# Minibinder designs against the putative ABC transporter ATP-binding protein YknY

Target sequence: MEDAPLIRLEQATKTYHLGDVETHVLRGVDLDIGSGEFVALQGPSGSGKSTLLHIIGLLDRPSSGRYLLRGQDVSQLDDDALSGLRNRLIGFVFQSFYLIPYASALDNVLLPGLYGDRPGHELRERAAHLLEQVGLGDRMRHKPSQLSGGQQQRVALARSLLNDPDLILADEPTGQLDSATSAEIMALLAQVNAQGKTIVVVTHDEETASHAKRRVLVLDGRIE

Starting binder sequence: SDPAIALRIMALFNKLDYKELKEILRPKQPYEVMDFHVFIEVFAEAGNFEQARDYVRRLRRVAKQAPKSKQKLLLDMTDEAEDYVDELERQ

All structures and effects on binding described here were computed, not measured.

## Around target Pro101 and Tyr102

The binder mutation p.Glu41Arg had essentially no predicted effect and was not kept. Both side chains lay against target Pro101 from helix 3, and arginine added a hydrogen bond to the backbone of target Leu99. The site appeared to tolerate either charge.

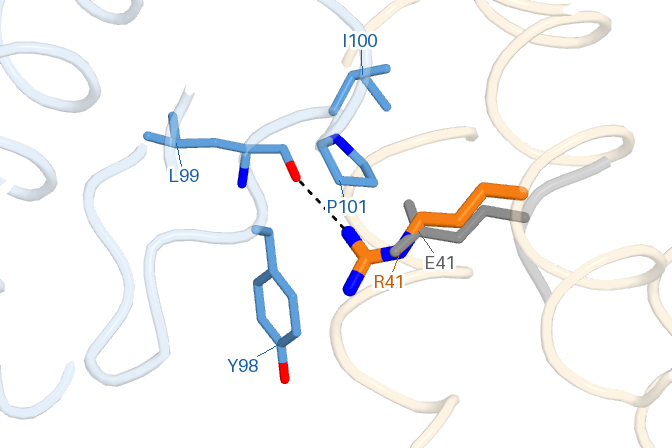
Binder p.Glu41Arg, with the old side chain in gray, the new one in orange, and target Tyr98, Leu99, Ile100 and Pro101 in blue. Each close-up shows one of several predicted models, with close polar atoms joined by dashes; the text follows the consensus of the predictions, so the two can differ.

For p.Ala81Ile, the predicted effect was negative, so alanine stayed. On helix 5, its methyl group had rested against target Tyr102, whereas isoleucine gave no reliable model of the complex. A branched side chain may have been too bulky there.

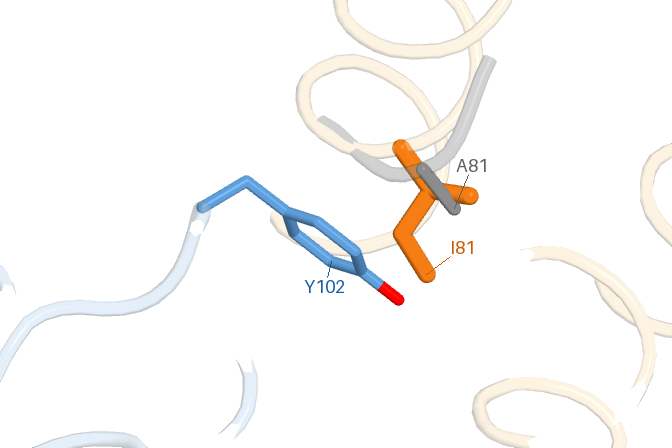
Binder p.Ala81Ile beside target Tyr102.

## The faces of binder helices 3 and 5

The predicted effect of p.Leu73Ile was positive, and this design became the parent sequence. Leucine had touched target Leu110; isoleucine met target Gly120 and Arg124 instead. The binder shifted, its Val33 gaining contact with target Tyr115 and its His37 with target Ile100. Branching nearer the backbone may have seated the helices better.

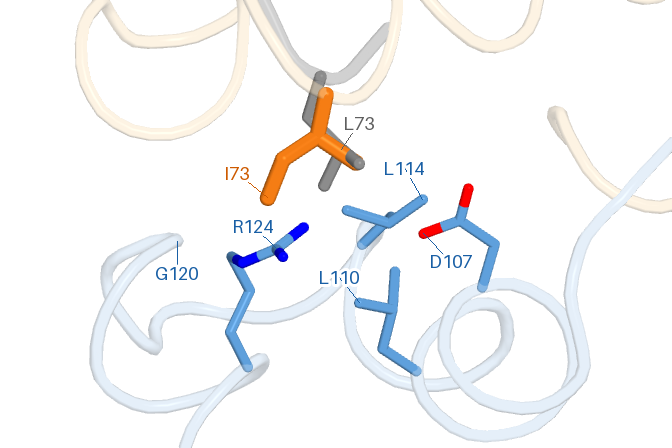
Binder p.Leu73Ile among target Asp107, Leu110, Leu114, Gly120 and Arg124.

With p.Glu41Asp, the predicted effect was neutral, and glutamate remained. The shorter acid still reached target Pro101. A shift brought binder Leu7 onto target Phe94 but broke hydrogen bonds to target Ser83 and Gly120, perhaps an even trade.

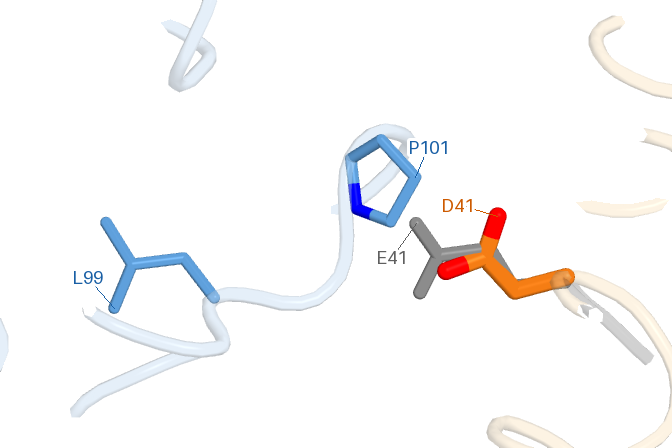
Binder p.Glu41Asp near target Leu99 and Pro101.

Combining p.His37Tyr with p.Tyr84Leu had a strongly negative predicted effect, and both were dropped. Binder His37 had touched target Ile100 and hydrogen-bonded to target Tyr102, while binder Tyr84 had covered target Pro101 and Tyr102. The new design could not be placed with confidence. Disturbing the contacts around that tyrosine was a plausible cause, though neither mutation was tested alone.

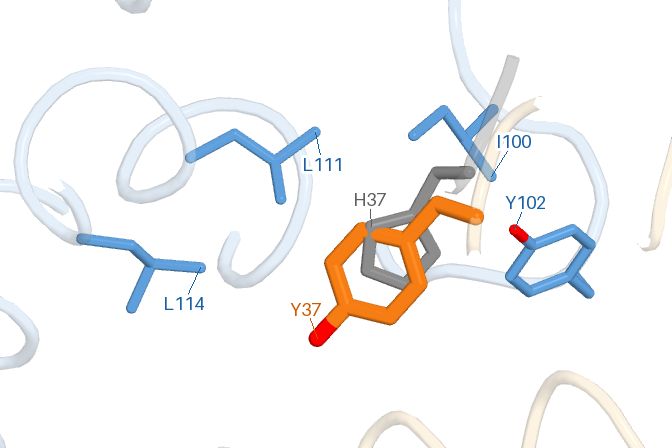
Binder p.His37Tyr with target Ile100, Tyr102, Leu111 and Leu114.

Together, p.Glu41Leu and p.Glu80Leu had a positive predicted effect and entered the parent sequence. As the binder shifted, its Leu41 reached target Tyr102 as well as Pro101. Binder Leu80 stayed against target Tyr102 but gave up glutamate's salt bridge to target Lys143. Nonpolar side chains may have suited these rings, although the two contributions could not be separated.

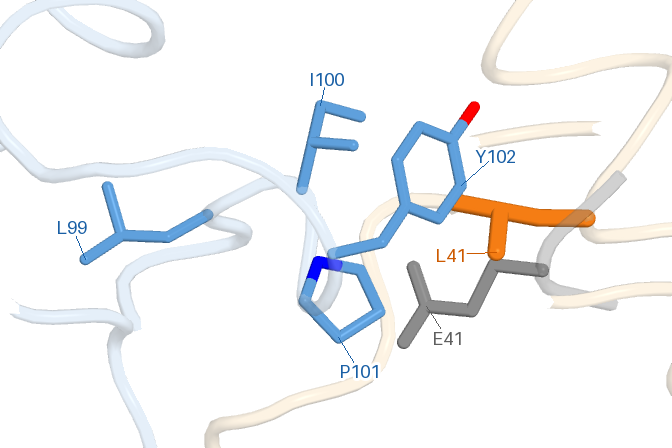
Binder p.Glu41Leu alongside target Leu99, Ile100, Pro101 and Tyr102.

The design carrying p.Pro3Glu and p.Ile73Leu had a negative predicted effect and was set aside. Binder Pro3 had only grazed target Tyr98, whereas glutamate formed a salt bridge with target Arg159. Binder Leu73 returned to target Leu110, leaving target Gly120 and Arg124. The result fitted the earlier preference for isoleucine, but the glutamate could also have contributed.

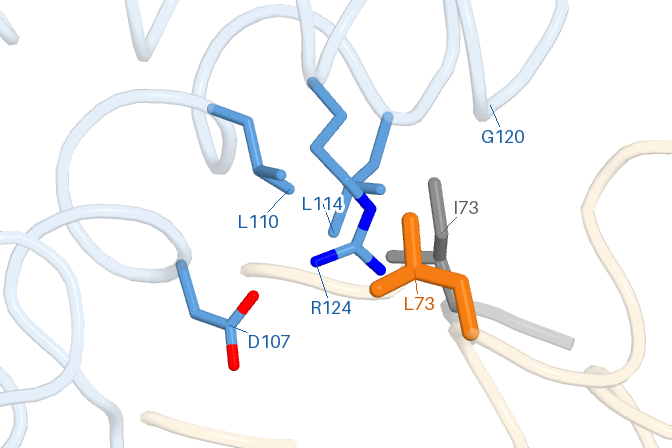
Binder p.Ile73Leu among target Asp107, Leu110, Leu114, Gly120 and Arg124.

For p.Ala11Ile with p.Ile73Tyr, the predicted effect was negative, and the parent sequence stood. Binder Ile11 reached target Phe94 and Tyr98, where alanine had made no lasting contact. Binder Tyr73 hydrogen-bonded to target Asp107 but left Gly120 and Arg124, and binder Ser69 lost target Pro119 and Gly120. Losses at that loop may have outweighed the new contacts.

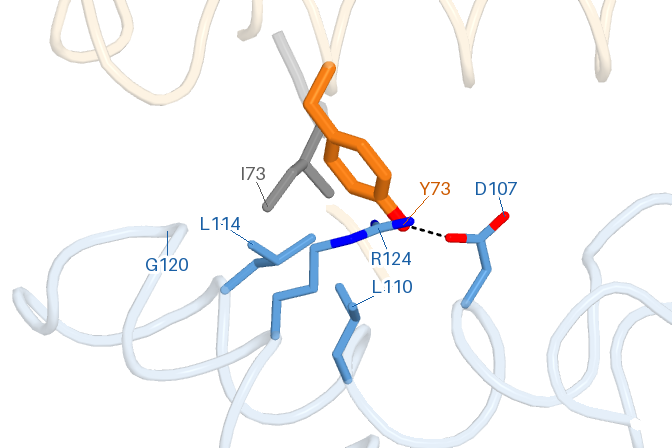
Binder p.Ile73Tyr with target Asp107, Leu110, Leu114, Gly120 and Arg124.

## The binder's loops

The mutation p.Asn48Asp had a strongly positive predicted effect and was carried forward. Neither side chain at this loop position consistently touched the target, so its own contacts did not explain the result. The binder did shift, bringing its Pro3 onto target Asp79 and Ser83 and its Leu7 onto target Leu59. The added charge may have acted indirectly.

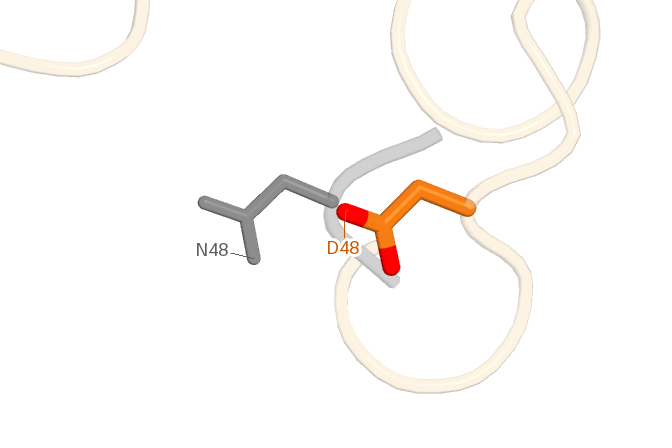
Binder p.Asn48Asp, with no target residue near enough to be drawn.

Little predicted change followed p.Pro3Ser, so proline was retained. Proline had rested against target Asp79 and Ser83, while serine hydrogen-bonded to target Asp79 and Arg86. Such polar groups can also bond with water, which may explain why the new bonds brought no clear gain.

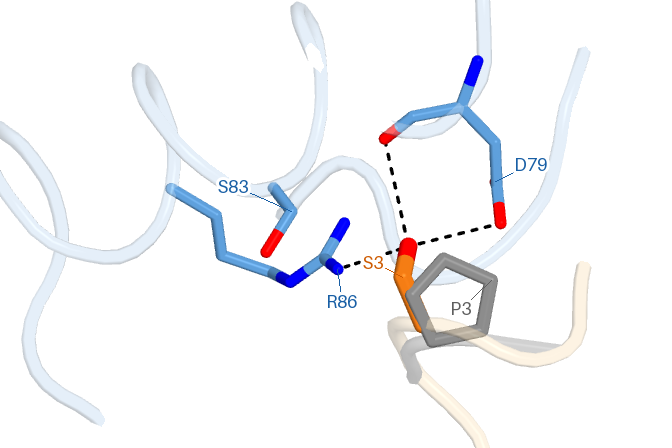
Binder p.Pro3Ser near target Asp79, Ser83 and Arg86.

## Target Leu114 to Arg124

The predicted effect of p.Ser69Pro with p.Ile73Asn was negative, and neither was kept. Binder Ser69 had touched target Pro119 and shared a backbone hydrogen bond with target Gly120; proline, which lacks an amide hydrogen, made no stable contact. Binder Asn73 only brushed target Leu114 and Arg124, losing isoleucine's packing on target Gly120 and Arg124. Either loss could have mattered.

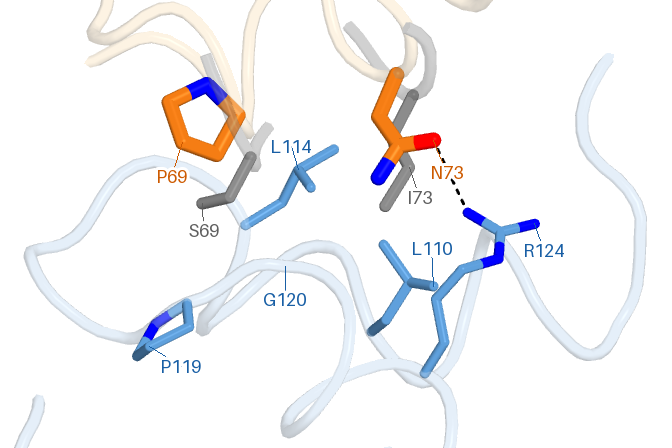
Binder p.Ile73Asn and p.Ser69Pro with target Leu110, Leu114, Pro119, Gly120 and Arg124.

The predicted effect was neutral for p.Val33Ile, which was not adopted. Valine had contacted target Leu114 and Tyr115, whereas isoleucine met only Leu114. The extra carbon apparently added nothing useful.

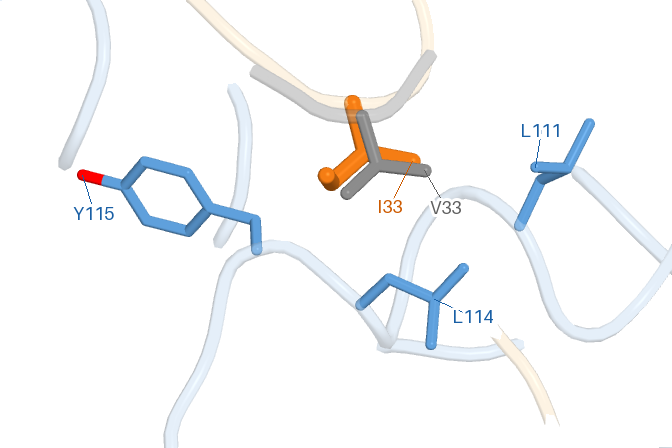
Binder p.Val33Ile beside target Leu111, Leu114 and Tyr115.

## Near target Asp79 and Arg86

With p.Ala4Glu, the predicted effect was negative, and alanine remained. It had sat at the edge of contact with target Leu59 and Arg86. Glutamate made a salt bridge to that arginine but also approached target Asp79, and repulsion between the acids may have outweighed the attraction.

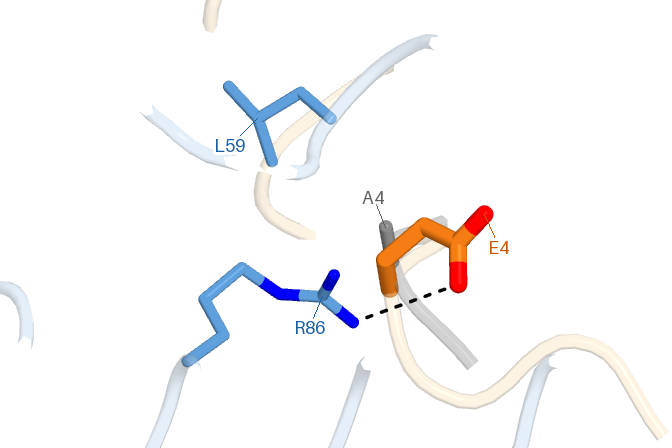
Binder p.Ala4Glu near target Leu59 and Arg86.

## Across target Tyr98 to Gly120

The mutation p.Ala81Met had a strongly negative predicted effect and was discarded. Methionine touched target Tyr102 as alanine had, but binder His37 and Leu80 lost their packing against that ring. Taken with the isoleucine result, this suggested that a small residue here left room for its neighbors to reach the tyrosine.

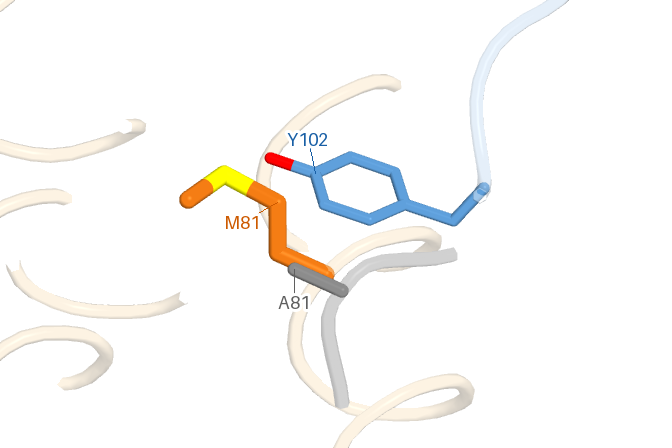
Binder p.Ala81Met beside target Tyr102.

Pairing p.Ser69Leu with p.Tyr84Ile gave a strongly negative predicted effect, leaving the parent sequence unchanged. Binder Leu69 preserved serine's contacts with target Pro119 and Gly120. Binder Ile84 still touched target Tyr102 but lost Pro101, and contacts with target Ser83 and Asp107 disappeared elsewhere. Losing the broad aromatic ring was a possible cause, though the design did not isolate it.

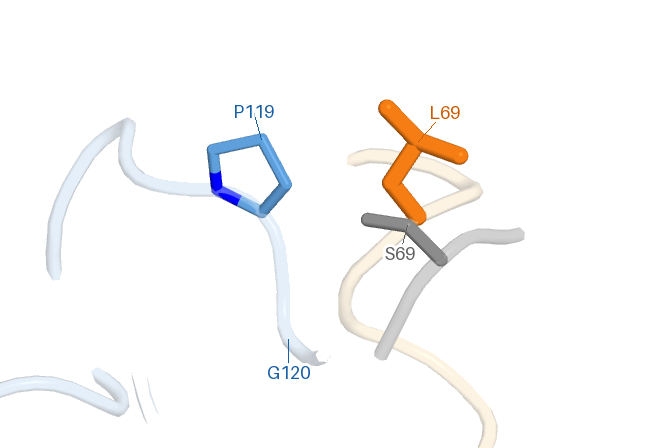
Binder p.Ser69Leu next to target Pro119 and Gly120.

For p.Leu41Asp with p.Leu74Ile, the predicted effect was positive, and both were kept. Binder Asp41 stayed on target Pro101 and added a hydrogen bond to target Tyr98, while binder Ile74 met target Leu114 as leucine had. Elsewhere, binder Met10 reached target Arg159 and binder Asn14 hydrogen-bonded to target Gln176, although binder Leu7 left target Phe94 and binder Leu80 left target Tyr102. The new hydrogen bonds may have helped, but aspartate had earlier only matched glutamate, and neither mutation could be credited alone.

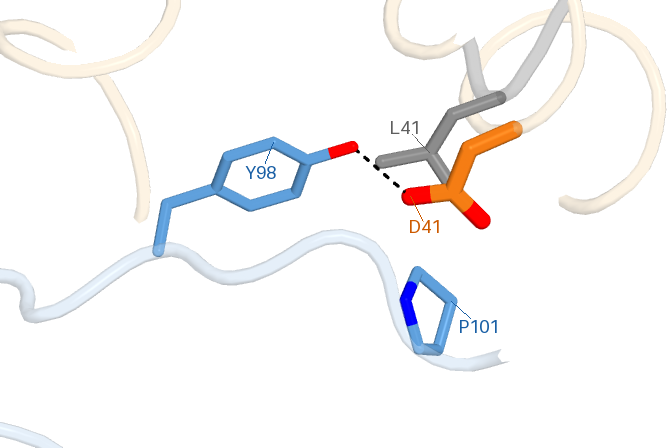
Binder p.Leu41Asp with target Tyr98 and Pro101.

## The whole interface

That design was the best overall, with predicted binding far better than at the start. Its net mutations were p.Glu41Asp, p.Asn48Asp, p.Leu73Ile, p.Leu74Ile and p.Glu80Leu.

Final binder sequence: SDPAIALRIMALFNKLDYKELKEILRPKQPYEVMDFHVFIDVFAEAGDFEQARDYVRRLRRVAKQAPKSKQKIILDMTDLAEDYVDELERQ

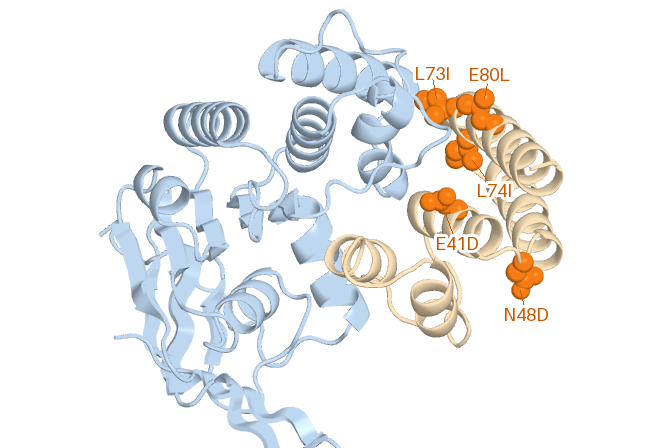
The final complex, with the target in pale blue, the binder in pale orange, and side chains that differ from the start as orange spheres.

The predictions favored a close fit around target Pro101 and Tyr102, supplied by a hydrogen-bonding histidine at binder position 37, a small alanine at 81 and an aromatic tyrosine at 84. The evidence for 37 and 84 came only from paired mutations. Nearby binder position 41 accepted acidic, basic and nonpolar side chains.

From target Leu111 to Arg124, the favored design used mostly nonpolar binder residues: Val33, Met34, Ile73, Ile74 and Met77. Isoleucine was preferred to leucine at 73, while binder Ser69 and Lys70 hydrogen-bonded to the target backbone. Binder helix 1 extended the interface over target Leu59, Phe92, Phe94 and Tyr98, and aspartate was strongly favored at binder position 48 despite lacking a steady contact.

The predictions argued against enlarging binder Ala81 or placing an acid at binder position 4, near target Asp79, and more tentatively against replacing binder His37, Ile73 or Tyr84. An added salt bridge or hydrogen bond did not guarantee better predicted binding.